Changing a minibinder for a universal stress protein

The target is a universal stress protein from Sulfuracidifex: MFRSIVVGYDGSEQAAKALKLGKEISKFSSAKLYIVSVVNVCFAYDSSTVPLNDTIDKLKEKAKNDVNSAVQQAKNEGINAEGIVTEGDPASVLVETAEKVNADLIITGNRGLSKLKRAVIGSVSFNVVEMSKIPVLIVK

Our starting minibinder, the first reference, is: SRERRRRYRRQHIDLGPLFPREDFRDLLVEAAEARRGPDYSKIVLIYDEDEDRVELYLFVPEDDEQ

Co-folded model of the target and the binder:
């Protein structure tokens, strides 16, 4: 029985597909939907010796706005939804969040998944599958 | 360390169309129940929206096989 679902949401087209599927599954199962946005700041560390606090704050604010909008729309569709914004590595945050909320399913979008037949796999989706102790649903 | 990189035996099942499926919940429940002992196997469902197809991949760690 699915009680809670974690969906990775970074505002991309693939994430929108994952969110759409997560909402459909939540409607079927009455599961709580956690919409998780990960603010990845690792690139800023490597490319600058100057703190990018203003840039990081803007990334966080955008992520919060995107997640809040997605949550409100899901609630308007009758879905029990909650938003979570966390800094860190996308795959690690998704798996750790799923553990914290006792999720039964992680849903991710993955542009590189269509390349699985050619032995090329998207790095975030691959890392989520490798780290996850629960089922992972990948939306192409 | 890379010598203990997870080695998995892959099983693949084509589950057919996802939507509209009245048994979609049962499909996801079956996948969730297969996670008994989550450290031993990985369960991946792949949904292709364009083809309306769901594939199930079960990855069984070779180190835990007896």
């Amino acid at each position: 029985m699915f009680r809670s679902i974690v969906v990775g949401y970074d505002g991309s087209e693939q994430a929108a597909k994952a969110l759409k599927l997560g909402k459909e599954i939540s409607k079927f199962s009455s599961a709580k939907l956690y919409i998780v946005s990960v603010v990845n700041v690792c690139f800023a560390y490597d490319s600058s010796t100057v703190p990018l606090n203003d840039t990081i704050d803007k990334l966080k604010e955008k992520a919060k706005n995107d997640v809040n909008s997605a949550v409100q729309q899901a609630k308007n569709e009758g879905i029990n939804a909650e938003g979570i914004v966390t800094e860190g590595d996308p795959a690690s945050v998704l798996v750790e969040t799923a553990e914290k909320v006792n999720a039964d399913l992680i849903i991710t979008g993955n542009r590189g998944l269509s390349k699985l037949k050619r032995a090329v796999i998207g790095s975030v989706s691959f890392n989520v599958v490798e780290m996850s102790k629960i089922p992972v649903l990948i939306v192409k | 360390s890379r010598e203990r990189r997870r080695r998995y035996r892959r099983q693949h099942i084509d589950l057919g169309p996802l939507f509209p499926r009245e048994d979609f919940r049962d499909l996801l429940v079956e996948a969730a129940e297969a996670r008994r002992g989550p450290d031993y196997s990985k369960i991946v469902l792949i949904y292709d929206e364009d083809e309306d197809r769901v594939e199930l991949y079960l990855f069984v760690p070779e180190d835990d096989e007896q």

Every structure and binding outcome here is a computed prediction, and nothing has been measured.

1. Binder Glu3 to Tyr, Arg4 to Ser and Phe24 to Leu, against the reference: stronger predicted binding. Loop positions 3 and 4 make no lasting contact before or after. In the binder's helix, Phe24 rests against target Ile25 and Phe28, and the smaller leucine lets go of them, while binder Glu49 picks up target Lys17. These contacts don't explain the gain, and we can't credit any one swap. This mutant becomes the reference.

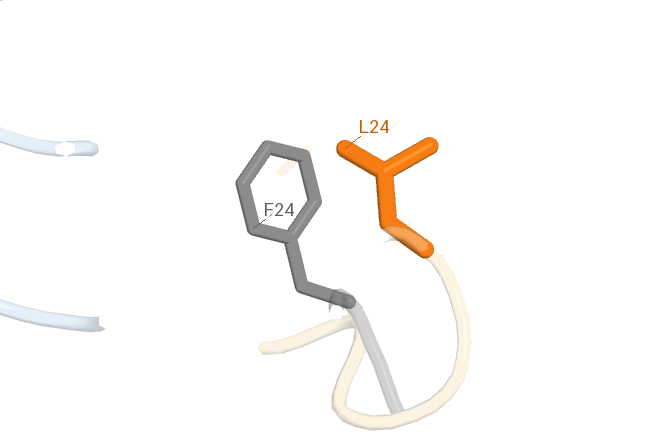
Phe24 to Leu, with the old binder laid onto the new pose; in the close-ups, old side chains are gray, new ones orange and target residues blue, though none is near enough to draw here. In every panel, a dashed line is a polar contact in that particular model; a bond that most other predictions lack is treated as absent in the text.

2. Arg25 to Thr deserves a look, because it is predicted to impair binding. This helix arginine only grazes target Phe2, yet with threonine the complex can't be placed reliably. Threonine is short, branches next to the backbone and suits helices less well, so the cost may lie in the helix itself. We keep Arg25.

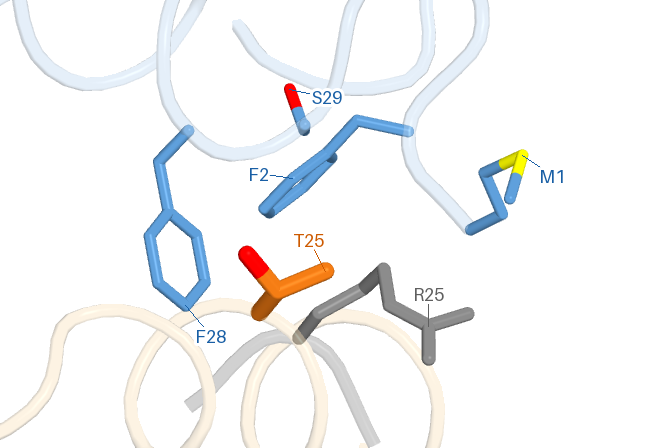
Arg25 to Thr, laid onto the earlier pose, with target Met1, Phe2, Phe28 and Ser29.

3. Should we adopt Val29 to Ala, Leu45 to Val and Tyr47 to Ala, we expect the target to be held more weakly. Helix position 29 trades a glancing touch on target Met1 for one on Phe2. Positions 45 and 47 lie in a binder strand that pairs with the target strand from Val136 to Lys140. Their backbone hydrogen bonds survive, and Val45 still meets target Leu137, but Ala47 can't reach target Leu21 as the tyrosine ring does. Binder Asp50 gains a salt bridge to target Lys17 as Glu49 leaves it. Losing the ring's nonpolar contact is a plausible cause, though it isn't tested alone. The reference stays.

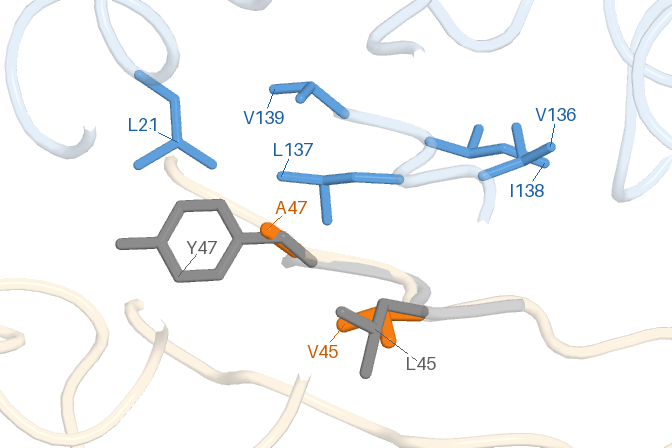
Tyr47 to Ala and Leu45 to Val, with target Leu21 and Val136 through Val139.

4. The mutant with Arg5 to Leu, Tyr8 to Leu and Leu45 to Val is predicted to show weaker binding than the reference. Loop positions 5 and 8 have no regular partner in the reference, whereas Leu45 bonds to the target strand and leans on its Leu137. The mutant yields no trustworthy arrangement, so we have no new contacts to read. It shares Val45 with the previous mutant, which raises a suspicion without settling it. We leave these swaps behind.

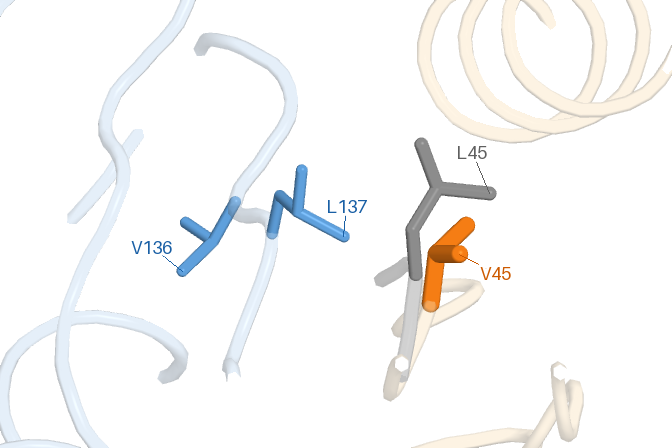
Leu45 to Val, with target Val136 and Leu137.

5. Lys42 to Trp, against the reference: about equivalent in the prediction. This strand lysine lies along target Glu130 and hydrogen-bonds to the backbone of Glu130 and Ser132. Tryptophan instead spreads over target Phe126, Val129 and Glu130. The binder moves, and its Ile43 loses target Pro135 and the backbone bond to Val136. New nonpolar contact seems roughly to pay for the lost bonds. Lys42 stays.

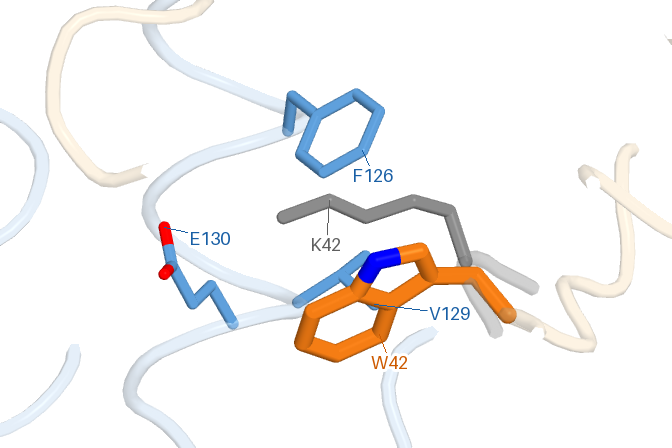
Lys42 to Trp, with the old binder laid onto the new pose, beside target Phe126, Val129 and Glu130.

6. Glu22 to Phe, Lys42 to Phe and Tyr47 to Trp merit attention, because together they weaken modelled binding. Helix residue Glu22 only brushes target Phe28, but the other swaps disturb the strand. Phenylalanine can't make lysine's side-chain hydrogen bonds, and tryptophan may be too bulky beside target Leu21. With no dependable model of the complex, those remain guesses, and the reference is unchanged.

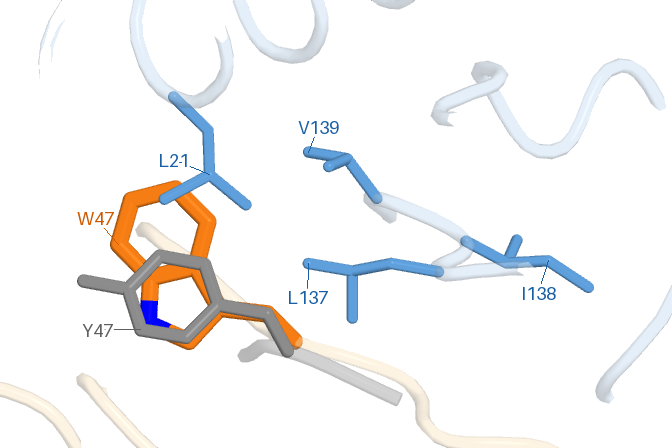
Tyr47 to Trp, with target Leu21, Leu137, Ile138 and Val139.

7. If we take Lys42 to Arg, the prediction is a looser hold on the target. The charge is conserved, yet the binder finds no convincing placement. Perhaps arginine's broad, flat tip fits the backbone around target Glu130 and Ser132 less well than lysine's compact amine, without offering tryptophan's compensating nonpolar surface. We keep lysine.

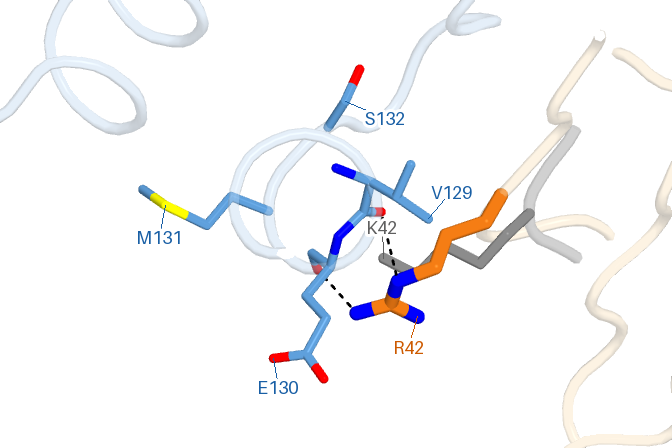
Lys42 to Arg, with target Val129, Glu130, Met131 and Ser132.

8. The Leu18 to Arg mutant is expected to show stronger binding than the reference. This loop leucine just skims target Leu21, and arginine has no settled partner. Elsewhere, binder Leu28 gains target Leu105 and Leu137, and binder Ala31 gains target Pro135. Meanwhile, binder Lys42, Ile43 and Leu45 lose side-chain contact with target Glu130, Pro135 and Leu137, respectively. The benefit looks indirect, perhaps a better seating of the helix. We carry Arg18 forward.

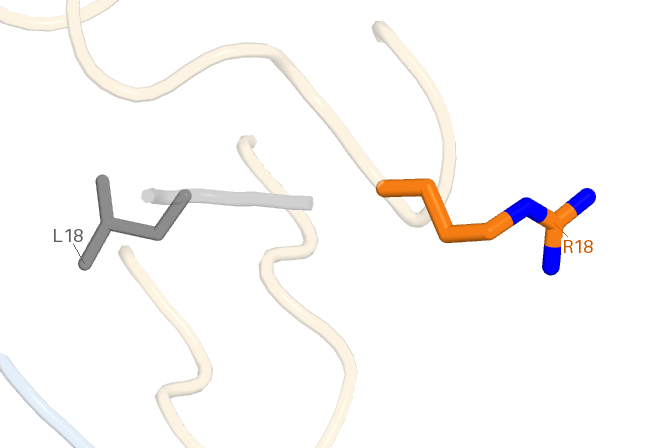
Leu18 to Arg, with the old binder laid onto the new pose and no target residue near enough to draw.

9. Asp48 to Asn, against the reference: far weaker predicted binding. At the end of the binder strand, Asp48 sits against target Lys140, with which it forms a salt bridge in the starting design. Asparagine is similar in size but neutral, and hardly reaches that lysine. Binder Phe59 also loses target Val129, while binder Lys42 gains a bond to the backbone of target Ser132. A negative charge near Lys140 probably matters, so Asp48 stays.

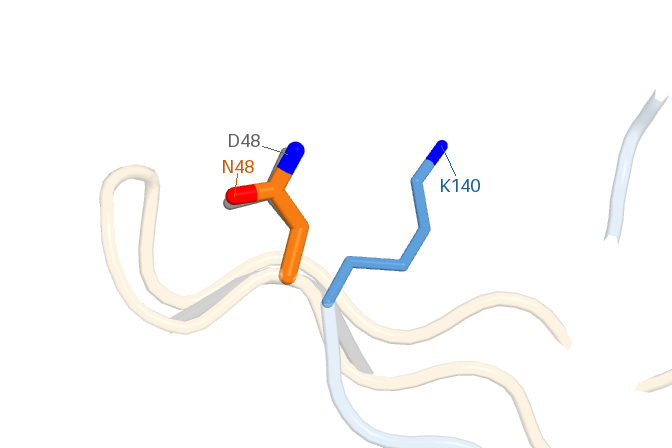
Asp48 to Asn, with target Lys140.

10. Arg5 to Leu with Arg9 to Pro deserves a look, because the pair improves predicted binding. Neither loop position holds the target before or after, but the binder resettles. Its Leu28 exchanges target Leu105 and Leu137 for Phe28, its Lys42 lies against target Val129 and Glu130, and its Arg21 loses contact with target Glu24. Less positive charge or a stiffer loop might help, though the contacts can't tell us which. Both swaps enter the reference.

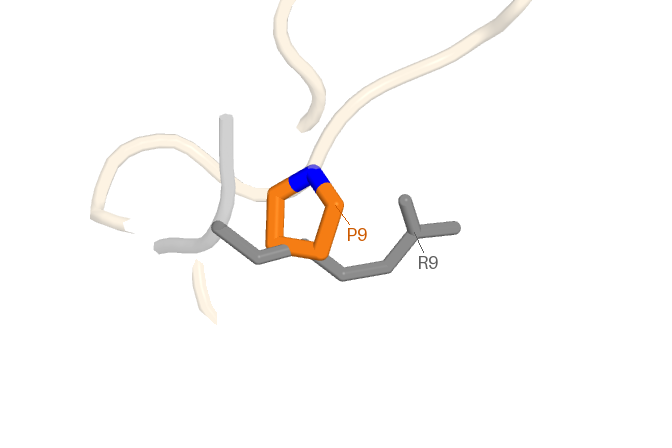
Arg9 to Pro, with no target residue near enough to draw.

11. Should Leu28 to Tyr be adopted, the modelled grip on the target becomes much weaker. From the binder helix, Leu28 nestles among target Phe2, Ile25 and Phe28, a thoroughly nonpolar patch. With tyrosine, no credible complex emerges. Its rigid ring and polar hydroxyl probably fit badly where an aliphatic chain sits comfortably. We reject it.

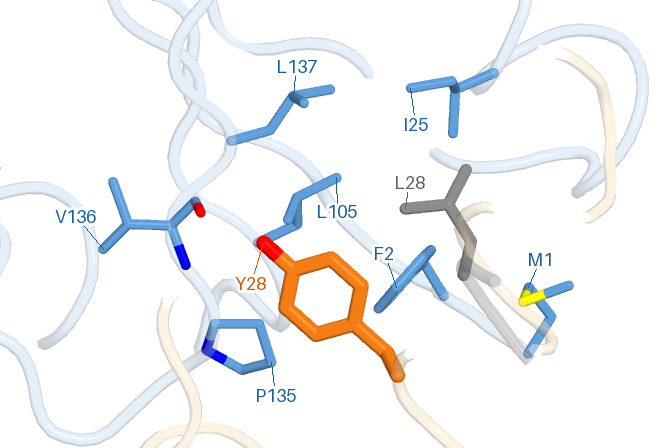
Leu28 to Tyr, laid onto the earlier pose, with target Met1, Phe2, Ile25, Leu105 and Pro135 through Leu137.

12. The Arg2 to His mutant is predicted to bind about as well as the reference. Near the start of the chain, arginine has no fixed partner, whereas histidine reaches target Leu113. Binder Asp50 gains a salt bridge to target Lys115, and binder Asp48, though still charged, loses the one it makes to target Lys140 in this reference. The changes may simply cancel, and we keep Arg2.

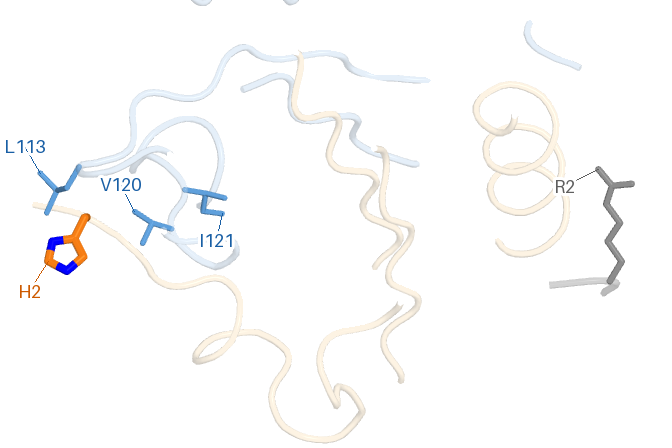
Arg2 to His, with the old binder laid onto the new pose, beside target Leu113, Val120 and Ile121.

13. Gln11 to Tyr, Leu28 to Met and Arg35 to Trp, against the reference: stronger, by prediction. Position 11, in the binder's first strand, stays off the interface. Flexible, nonpolar Met28 keeps target Phe2, Ile25 and Phe28. Further along the helix, Trp35 gives up arginine's salt bridge to target Asp104 but still covers target Ile134 and Pro135, now with a broad ring. As the binder adjusts, its Leu24 moves from target Leu21 to Phe28, its Ala31 moves from target Pro135 to Phe2, and its Ala32 gains target Met1. Binder Lys42 loses its bond to the backbone of target Glu130. A better nonpolar fit along the helix is plausible, but no swap is isolated. This is our new reference.

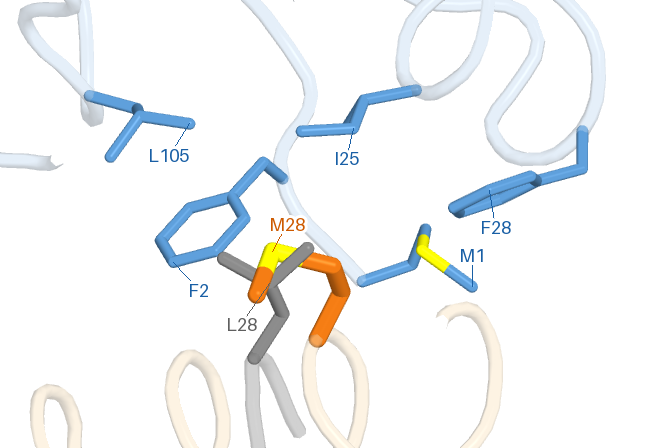
Leu28 to Met, with target Met1, Phe2, Ile25, Phe28 and Leu105.

14. Arg2 to His, on this new reference, merits attention because it greatly impairs predicted binding. Neither residue engages the target here. Binder Lys42 regains its bond to target Glu130, but binder Leu24, Ala31 and Ile43 lose target Phe28, Phe2 and Pro135, respectively. The contacts don't show how the swap causes this, and its earlier neutral result suggests that the surrounding sequence matters. Arg2 stays.

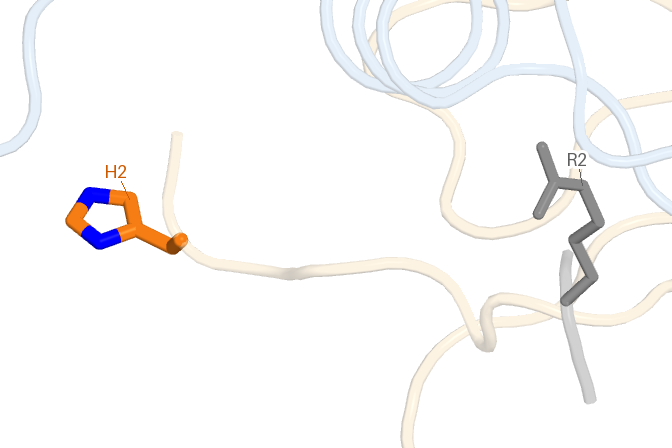
Arg2 to His, with the old binder laid onto the new pose and no target residue near enough to draw.

15. If we take Ser1 to Gln, we expect the target to be held about equally tightly. Both residues are polar and uncharged, and neither finds a lasting partner from the tip of the chain. The other contacts are unchanged, and so is the reference.

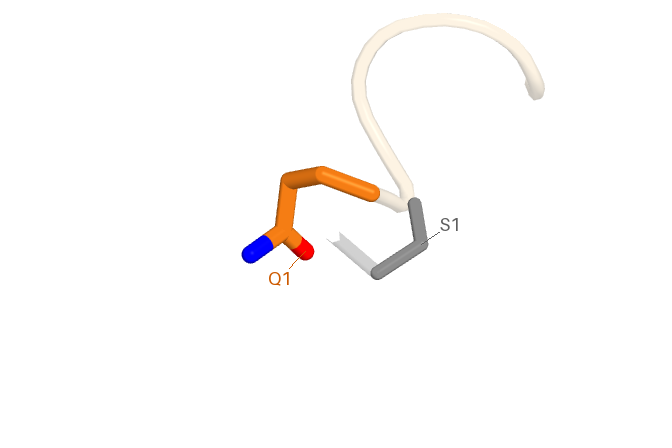
Ser1 to Gln, with no target residue near enough to draw.

16. The mutant with Arg2 to His and Ile46 to Val is predicted to bind far more weakly than the reference. His2 again makes no stable contact, and in the strand, Val46 touches target Ile138 and Lys140 as isoleucine does. The binder repositions, with its Leu5 and Arg7 reaching target Glu130 and Ile121. Its Leu24 leaves target Phe28, and its Met28 and Ala31 leave target Phe2. Since His2 alone gives a large predicted loss, we can't blame Val46. Neither is kept.

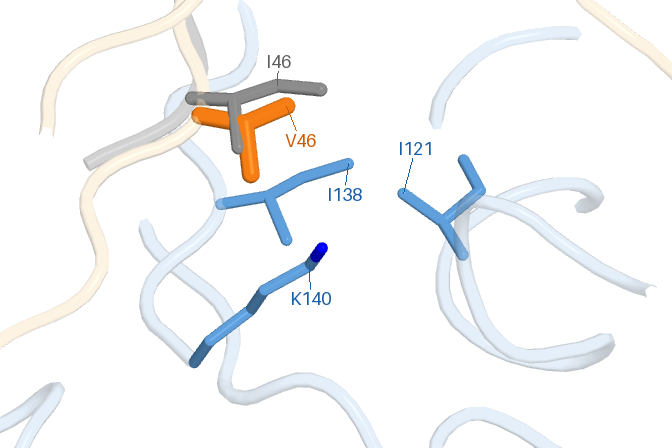
Ile46 to Val, with target Ile121, Ile138 and Lys140.

17. Tyr8 to Leu, Leu45 to Val and Ile46 to Val, against the reference: weaker modelled binding. Loop position 8 remains unengaged, and Val46 keeps isoleucine's partners. Val45 still touches target Leu137 and bonds to Ile138, but loses the backbone bond to Val136. The helix slides toward target Leu21, Pro135 and Leu137, with binder Leu24 and Met28 leaving target Phe28, and binder Ala31 leaving target Phe2. Shorter strand side chains may unsettle the fit, though the swaps can't be separated. The reference stands.

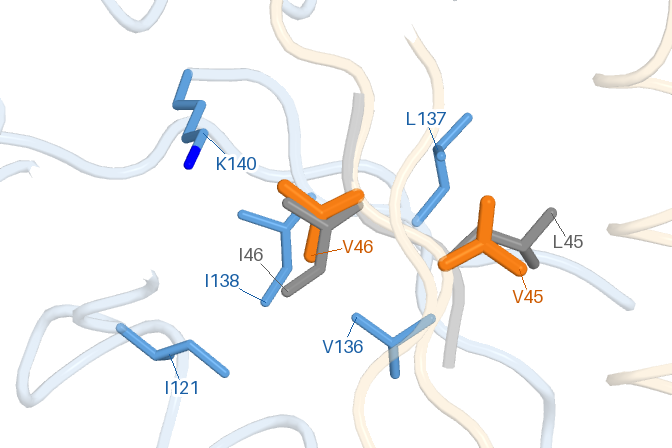
Leu45 to Val and Ile46 to Val, with target Ile121, Val136, Leu137, Ile138 and Lys140.

The best design overall is mutant 13, which also carries the swaps from mutants 1, 8 and 10. Its modelled interface is confident, and its predicted binding is far stronger than at the start: SRYSLRRYPRYHIDLGPRFPREDLRDLMVEAAEAWRGPDYSKIVLIYDEDEDRVELYLFVPEDDEQ

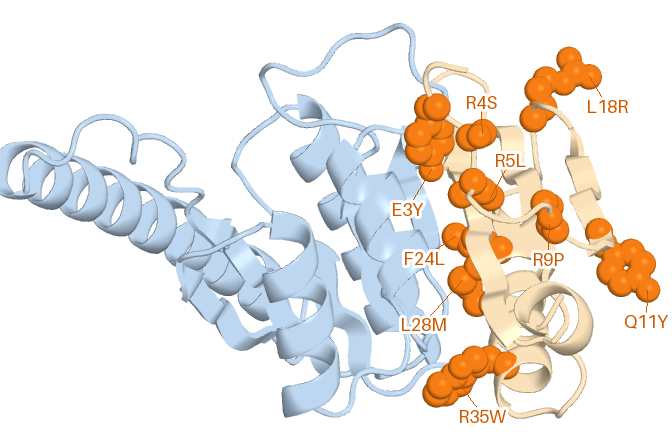
The whole final complex, with the target pale blue, the binder pale orange and side chains that differ from the start as orange spheres.

So what does this target want? The predictions favor a binder strand, positions 43 to 47, paired with the backbone of target Val136, Ile138 and Lys140. Its side chains are large and mostly nonpolar, with Ile43 against target Pro135, Leu45 against Leu137, Ile46 against Ile138 and Tyr47 against Leu21. At one end they favor binder Lys42, bonding to the backbone of target Val129 and Ser132, with tryptophan a roughly equal alternative. At the other they favor negative charge, with binder Asp48 beside target Lys140, and binder Glu49 and Asp50 near target Lys17.

They also favor a helix with a nonpolar face. Binder Leu24, Met28, Ala31 and Ala32 together cover target Met1, Phe2, Ile25 and Phe28, while binder Trp35 covers target Ile134 and Pro135. Off the interface, Arg18 helps in the model, apparently indirectly.

In the binder, the predictions argue against tyrosine at 28, asparagine at 48, threonine at 25, arginine at 42 and, in the final sequence, histidine at 2. Shrinking Leu45 or Ile46, or replacing Tyr47, appears only in mutants with weaker predicted binding, but always alongside other swaps, so that warning is less certain.